Side-chain replacements in a minibinder against Pcc1

The target is the transcription factor Pcc1 from the fungal family Neocallimastigaceae, and the sequence used may be one domain of the protein. Its binding site consists of a strand and a neighbouring helix. The binder is a 94-residue miniprotein. The structures and effects on binding described here come from a prediction model and are at best reasonable guesses, with no measurement behind them.

Target sequence: MFEHQLSIKIPFPEKKYAEIAARTLNVDNELKQDIIERTITTDKNVLIINFESSNAKSLRTSTQNIMELLALITKTMGEFNDK

Starting binder: DNYSKENVIALLEELGPKFFYYPLLILANSSDEIELILKSKNETIPAILKYTKDENGKIKGILEIEFSDGTKAKVALEADEENEGAKIVEIILQ

The predicted pose of the binder on its target:
Amino acid sequence: MFEHQLSIKIPFPEKKYAEIAARTLNVDNELKQDIIERTITTDKNVLIINFESSNAKSLRTSTQNIMELLALITKTMGEFNDK
Amino acid sequence: DNYSKENVIALLEELGPKFFYYPLLILANSSDEIELILKSKNETIPAILKYTKDENGKIKGILEIEFSDGTKAKVALEADEENEGAKIVEIILQ
Repeated sequence: MFEHQLSIKIPFPEKKYAEIAARTLNVDNELKQDIIERTITTDKNVLIINFESSNAKSLRTSTQNIMELLALITKTMGEFNDK
Repeated sequence: DNYSKENVIALLEELGPKFFYYPLLILANSSDEIELILKSKNETIPAILKYTKDENGKIKGILEIEFSDGTKAKVALEADEENEGAKIVEIILQ
């Protein structure tokens, strides 16, 4: 369907952290679904993010936004997990 | 053969300077490795981003890329916290 695809897999220390990240990210829907499609799922302790887009710039912008939010989520988790 | 340092730089610039900054922070906080698969019209490019420590406290990573023709690249990245970006330190083609 879309010409450009990106798949990102991020393992977490425990399944619960991957699931929390997925739920948090899924609250924030993409604004332009006819240009980009996003799925966020988990497999055990692995967070799986898939993007499909007809436009490379839109793919880049959407992935940057998701990674920024995810970095914030993982920083919060790190404050619980590594102390 | 068709992949050079310029091709690797162009790929990374297409993704944008902030693309790897946040994954480096994710690795530093919670993870072992981040796997990426970029698919475009004619090419599937799997990559793995690995975290490395620096004795000076810098957040660093190695991006290992395998191009469709079997060419492999290792890209040393360093987080630039002031600009929320990632700096390419070194590119090794194999």

The target strand runs from Glu3 to Pro11, and the helical part of the site from Leu59 to Gly78. In the starting design, the binder's first strand pairs with the target strand through backbone hydrogen bonds, while its second helix lies against the target helix. Each mutant is made from the best design so far and compared with it.

The first mutant is p.Phe19Arg/p.Glu33Gln. Binder Phe19, in the second helix, rests on target Leu6 and Thr63, while Glu33, in the strand, only grazes target Lys9, Ile10 and Pro11. The ranking hardly moves, and the starting design stays. Gln33 remains peripheral, and Arg19 brings a positive charge close to target Arg60. Losing an aromatic contact and gaining a likely repulsion might be expected to hurt, so the contacts do not explain this tolerance.

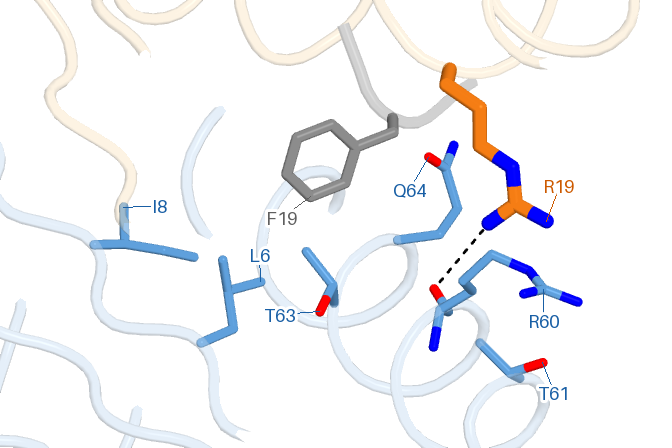
The p.Phe19Arg replacement near target Leu6, Arg60 and Thr63, with the old side chain in gray, the new one in orange and target residues in blue. In every panel, a dashed line is a polar contact in that particular model; the text goes by what most predictions agree on, which may be fewer bonds.

In p.Ile26Glu/p.Leu36Asp, the residues replaced are helical Ile26, which sits against target Leu70, Ala71 and Thr74, and strand residue Leu36, which brushes target Ser7 and Ile8. This mutant ranks far worse and is dropped. The model cannot place it reliably on the target. Carboxylates are costly to take out of water, which probably makes them unsuitable for these largely nonpolar surroundings, though either replacement could be responsible.

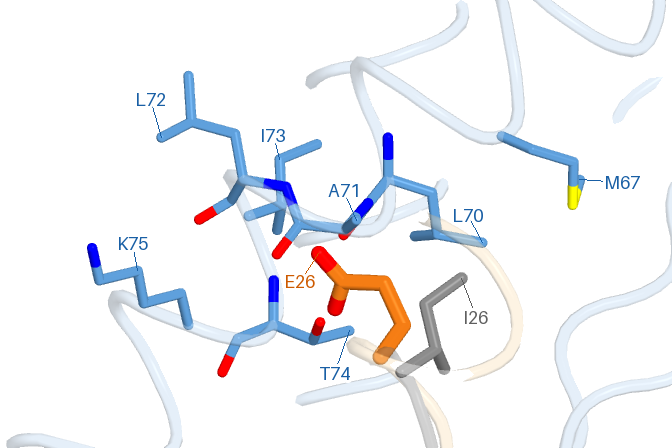
The p.Ile26Glu replacement, laid onto the earlier pose, near target Leu70, Ala71 and Thr74.

The mutant p.Ile37Thr/p.Leu38Pro alters the binder strand, where Ile37 shares a backbone hydrogen bond with target Ser7 and Leu38 leans on target Leu6. The modelled interface deteriorates, so neither replacement is kept. Thr37 retains the bond, Pro38 still meets Leu6, and binder Leu15 gains contact with target Arg60. The contacts give no clear cause, but proline is a suspect because its ring restricts the backbone and removes an amide hydrogen used in sheet formation.

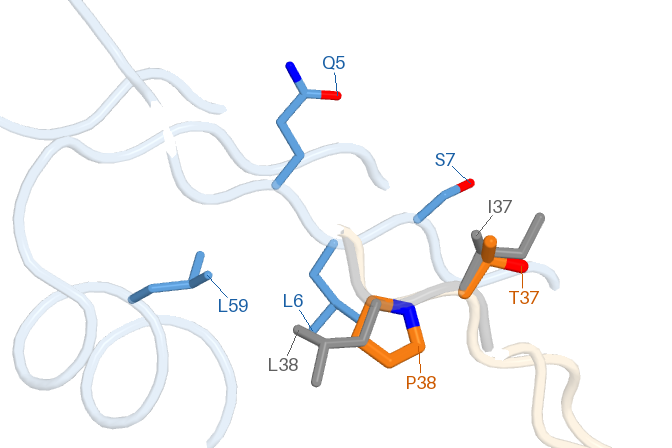
The p.Ile37Thr/p.Leu38Pro replacements beside target Gln5, Leu6 and Ser7.

At the end of the binder's second helix, p.Asn29Glu/p.Ser30Ile replaces two small polar residues. Both touch target Thr74, and Ser30 also touches target Phe12. The mutant ranks better and becomes the best design so far. Ile30 covers the same target residues with a larger nonpolar side chain, while Glu29 now reaches target Lys75 as well. Better burial and charge complementarity are both plausible, and their shares cannot be separated.

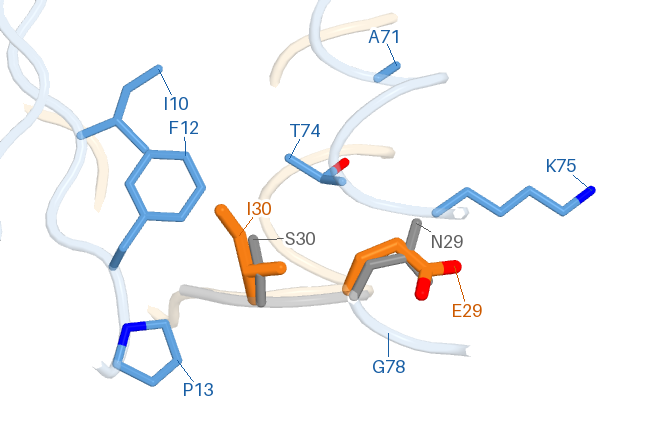
The p.Asn29Glu/p.Ser30Ile replacements near target Phe12, Thr74 and Lys75.

The mutant p.Ser31Met/p.Ile34Tyr changes binder loop residue Ser31, now in only marginal contact with target Pro11, and strand residue Ile34, which lies against target Ile10. It falls far down the ranking and is discarded. No dependable binding arrangement emerges. Tyrosine may be too bulky for the space beside Ile10, although the methionine may also contribute.

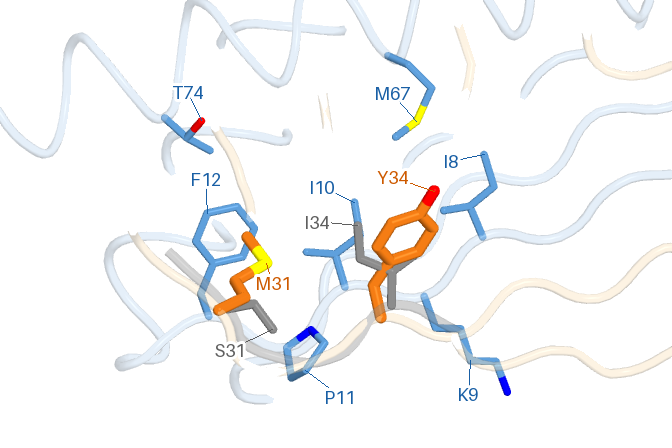
The p.Ser31Met/p.Ile34Tyr replacements near target Ile10, Pro11 and Phe12.

Next, p.Ile37Thr is made alone, at the binder position whose backbone pairs with target Ser7. The modelled interface is essentially unchanged, and Ile37 stays. The hydrogen bond persists, as it needs no particular side chain, and threonine shares the branched shape that suits isoleucine to strands. This points to Pro38 as the cause of the earlier setback, although the background design now differs.

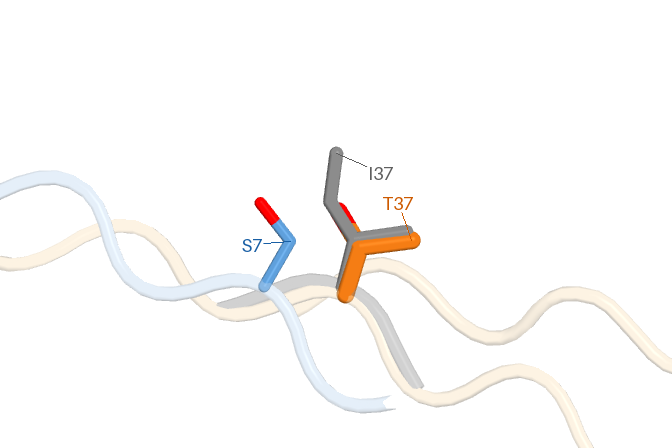
The p.Ile37Thr replacement beside target Ser7.

In p.Ile26Asp/p.Ile34Asp, two binder isoleucines are exchanged together. Ile26 at this stage contacts target Met67, Leu70 and Ala71, and Ile34 contacts target Ile10. The result ranks far worse and is set aside. Again the model finds no convincing way to dock the binder. Short, charged side chains presumably neither fill these nonpolar spaces nor find partners there, but the damage cannot be assigned to one position.

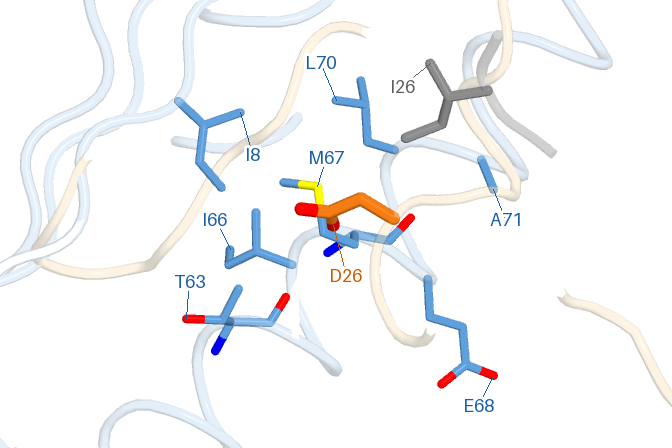
The p.Ile26Asp replacement, laid onto the earlier pose, near target Met67, Leu70 and Ala71.

The single replacement p.Ser31Lys concerns the binder loop residue that skims target Pro11. The modelled interface improves greatly, and this mutant takes over as the best design so far. Yet Lys31 has no consistent contact with the target, so the contacts leave the gain unexplained. An indirect effect on the loop's shape or the binder's charge is possible.

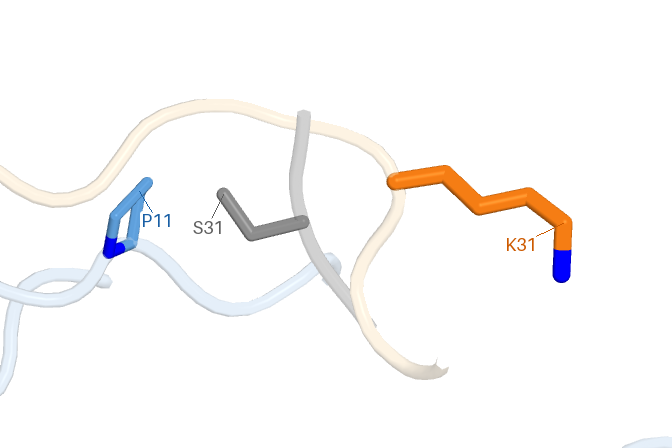
The p.Ser31Lys replacement near target Pro11.

The mutant p.Glu14Phe/p.Tyr22Phe spans two binder helices. Glu14, in the first, makes a backbone hydrogen bond to target Arg60. Tyr22, in the second, covers target Met67, Glu68 and Ala71 and hydrogen-bonds to Glu68. The two designs rank about equally, and the earlier one is retained. Phe14 keeps its backbone bond and adds target His4, Ala56 and Leu59. Phe22 adds target Gln64 but loses the hydrogen bond, and binder Leu36 leaves target Ile8. Gains and losses may cancel, or none may matter much.

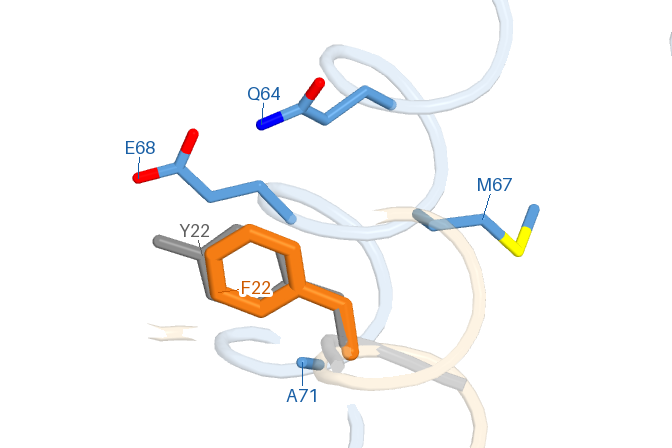
The p.Tyr22Phe replacement against target Gln64, Met67, Glu68 and Ala71.

In p.Glu14Asp/p.Asp32Arg, the binder residue bonded to target Arg60 is shortened, and loop residue Asp32, which rests on target Pro11, has its charge reversed. A far worse ranking rules this mutant out. Its position on the target is too uncertain for contacts to be read. Arginine is the more drastic change and might crowd Pro11 or unsettle the loop next to binder Lys31.

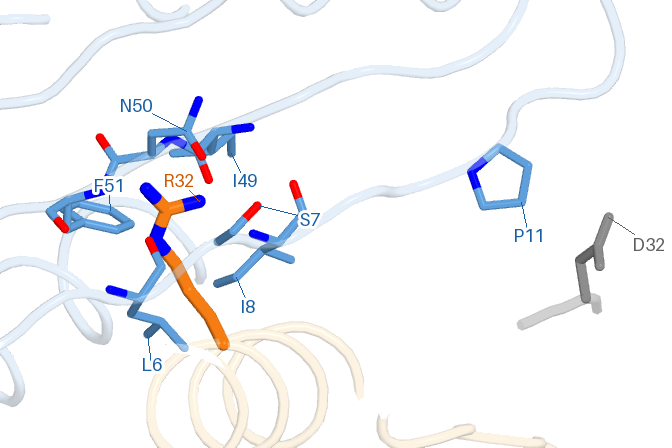
The p.Asp32Arg replacement, laid onto the earlier pose, with target Leu6, Ser7, Ile8 and Pro11.

The mutant p.Glu14Asp/p.Glu33Asp shortens two binder glutamates, Glu14 with its backbone bond to target Arg60 and Glu33 at the fringe of target Lys9 and Pro11. There is no appreciable change in rank, and neither is adopted. Both aspartates keep the earlier relationships, though binder Glu35 loses its packing against Lys9. Since Asp14 is tolerated here, Arg32 is the likelier cause of the preceding result.

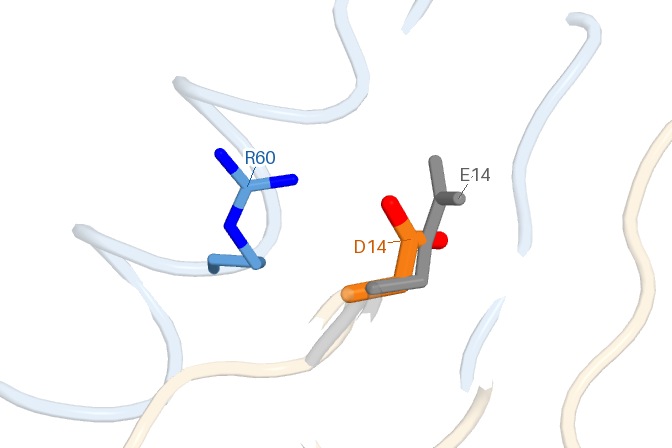
The p.Glu14Asp replacement near target Arg60.

With p.Ile26Ala, the binder side chain lying on target Met67, Leu70 and Ala71 is cut to a methyl group. The mutant ranks worse, and Ile26 is kept. Ala26 reaches only Ala71. Binder Ile30 shifts from target Pro11 to Ile10 and Thr74, while binder Tyr22 and Leu36 lose target Ala71 and Ile8, respectively. Because no charge is introduced, this suggests that position 26 needs nonpolar bulk to fill its space.

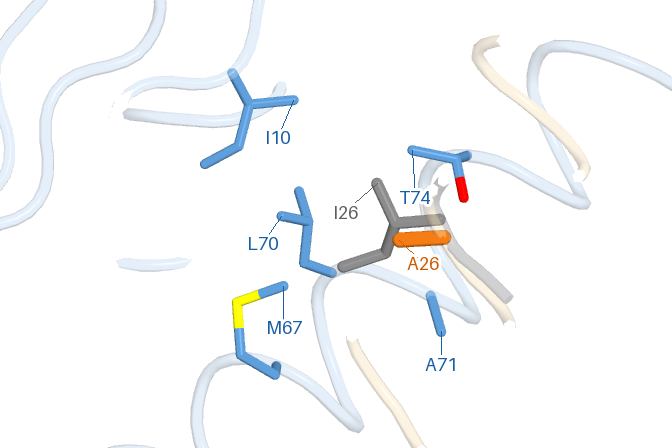
The p.Ile26Ala replacement near target Met67, Leu70 and Ala71.

The mutant p.Tyr22Asp/p.Ser40Asn removes the binder ring that covers target Met67, Glu68 and Ala71 and bonds to Glu68, along with the strand serine that hydrogen-bonds to target His4. The ranking holds level, leaving the best design so far in place. Asp22 touches the same residues without the hydrogen bond, and Asn40 only skirts target Glu3. Elsewhere, binder Tyr3 bonds to His4, Leu15 meets target Arg60, and Phe19 trades target Leu6 for Gln64, while binder Glu14 loses its bond to Arg60. This rearrangement may offset the cost of an acid beside Glu68.

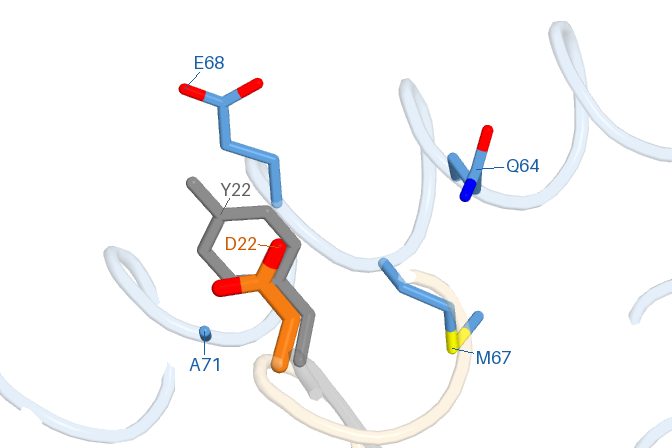
The p.Tyr22Asp replacement against target Met67, Glu68 and Ala71.

In p.Pro23Leu/p.Leu38Tyr, binder Pro23 starts out against target Met67, and Leu38 by now makes only glancing contact with target Gln5 and Leu6. The modelled interface improves, and both replacements are carried forward. Tyr38 settles on Leu6, whereas Leu23 scarcely reaches Met67. Binder Leu15 gains Leu6 and a backbone hydrogen bond to target Gln64, which binder Lys18 also meets. The binder's Glu14 and Tyr22 lose their hydrogen bonds, and Ile26 leaves Met67. The ring may cover Leu6 better, and removing proline may regularize the helix, but neither effect is isolated.

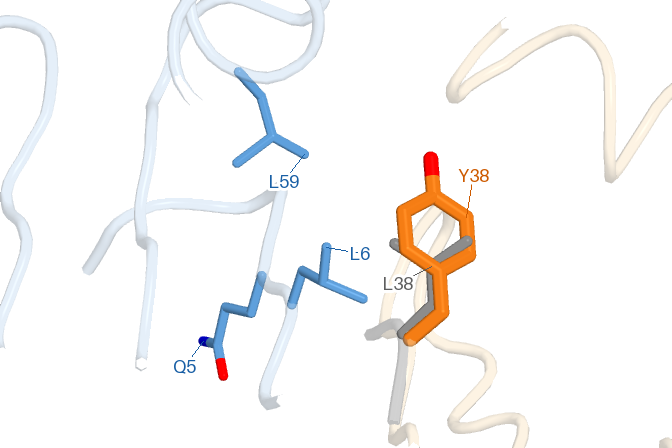
The p.Leu38Tyr replacement near target Gln5, Leu6 and Leu59.

The mutant p.Glu29Tyr/p.Lys39His replaces binder Glu29, which touches target Thr74 and Lys75, and Lys39, which lies against target Gln5 and pairs with its backbone. It ranks much as its parent does and is not taken further. His39 preserves both interactions. Tyr29 gives up Lys75 and spreads over target Phe12, Pro13, Thr74, Met77 and Gly78. The wider contact may merely make up for a lost charge attraction.

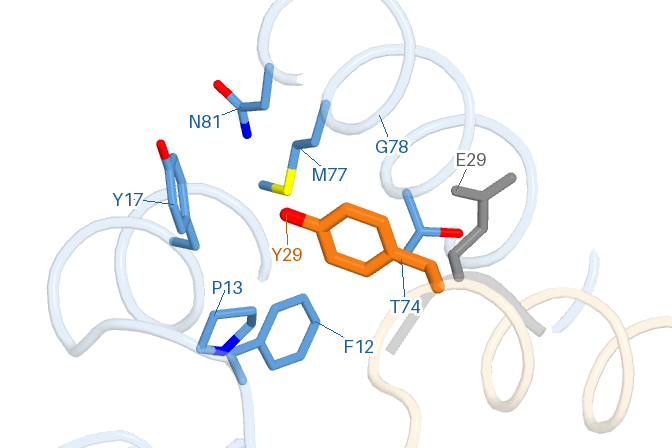
The p.Glu29Tyr replacement near target Phe12, Pro13, Thr74, Met77 and Gly78.

The replacement p.Ile26Val trims a methylene from the binder residue now seated on target Ile10, Leu70 and Ala71. The modelled interface is neither better nor worse, so isoleucine remains. Val26 keeps these partners and adds target Met67, which binder Leu23 also contacts more fully. Unlike alanine, valine apparently retains enough branched bulk for this space.

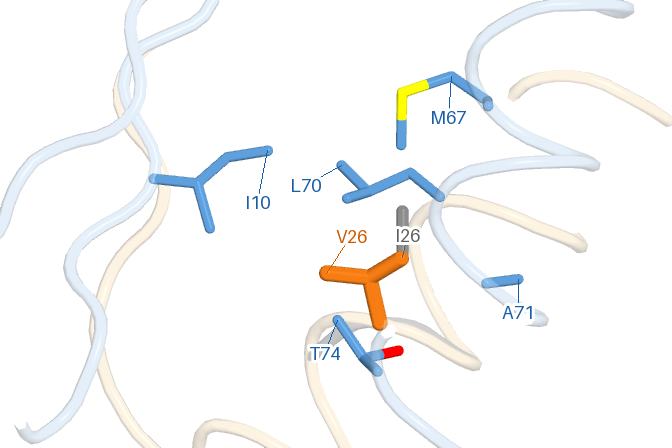
The p.Ile26Val replacement near target Ile10, Met67, Leu70 and Ala71.

The best design overall carries p.Pro23Leu/p.Asn29Glu/p.Ser30Ile/p.Ser31Lys/p.Leu38Tyr. It ranks far better than the start, and its interface is predicted with confidence.

Final binder: DNYSKENVIALLEELGPKFFYYLLLILAEIKDEIELIYKSKNETIPAILKYTKDENGKIKGILEIEFSDGTKAKVALEADEENEGAKIVEIILQ

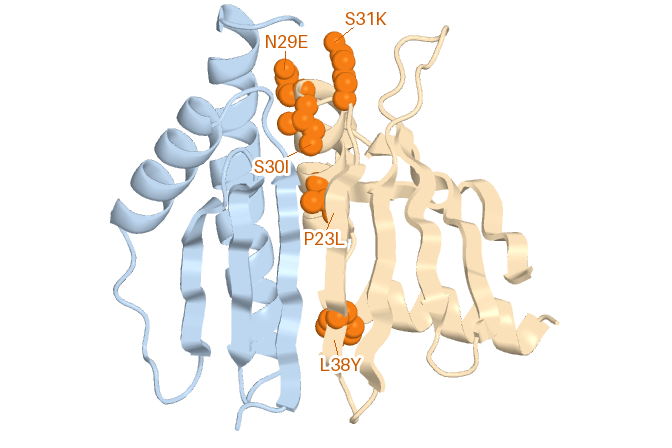
The final complex, with the target in pale blue, the binder in pale orange and the side chains that differ from the start as orange spheres.

For this target, the predictions favor a binder strand that pairs through positions 35, 37 and 39 with target Lys9, Ser7 and Gln5, with some freedom of side chain at 37 and 39. Alongside it, they favor nonpolar cover for the target strand and helix. Binder position 26 is best served by isoleucine or valine against target Ile10, Leu70 and Ala71. Binder Ile30 and Ile34 also cover Ile10, while Leu15, Phe19 and Tyr38 gather on target Leu6. Lysine at binder position 31 is strongly favored for reasons the contacts do not reveal, and the pairs Glu29 with Ile30 and Leu23 with Tyr38 are each favored as a unit. Binder positions 14, 19, 22, 29 and 33 appear more permissive, even where they touch the target.

The clearest thing to avoid is alanine at binder position 26. Proline at 38 and arginine at 32 are probably unfavorable, while acids at 26, 34 or 36 and the combination of Met31 with Tyr34 are suspect on the evidence of paired replacements alone.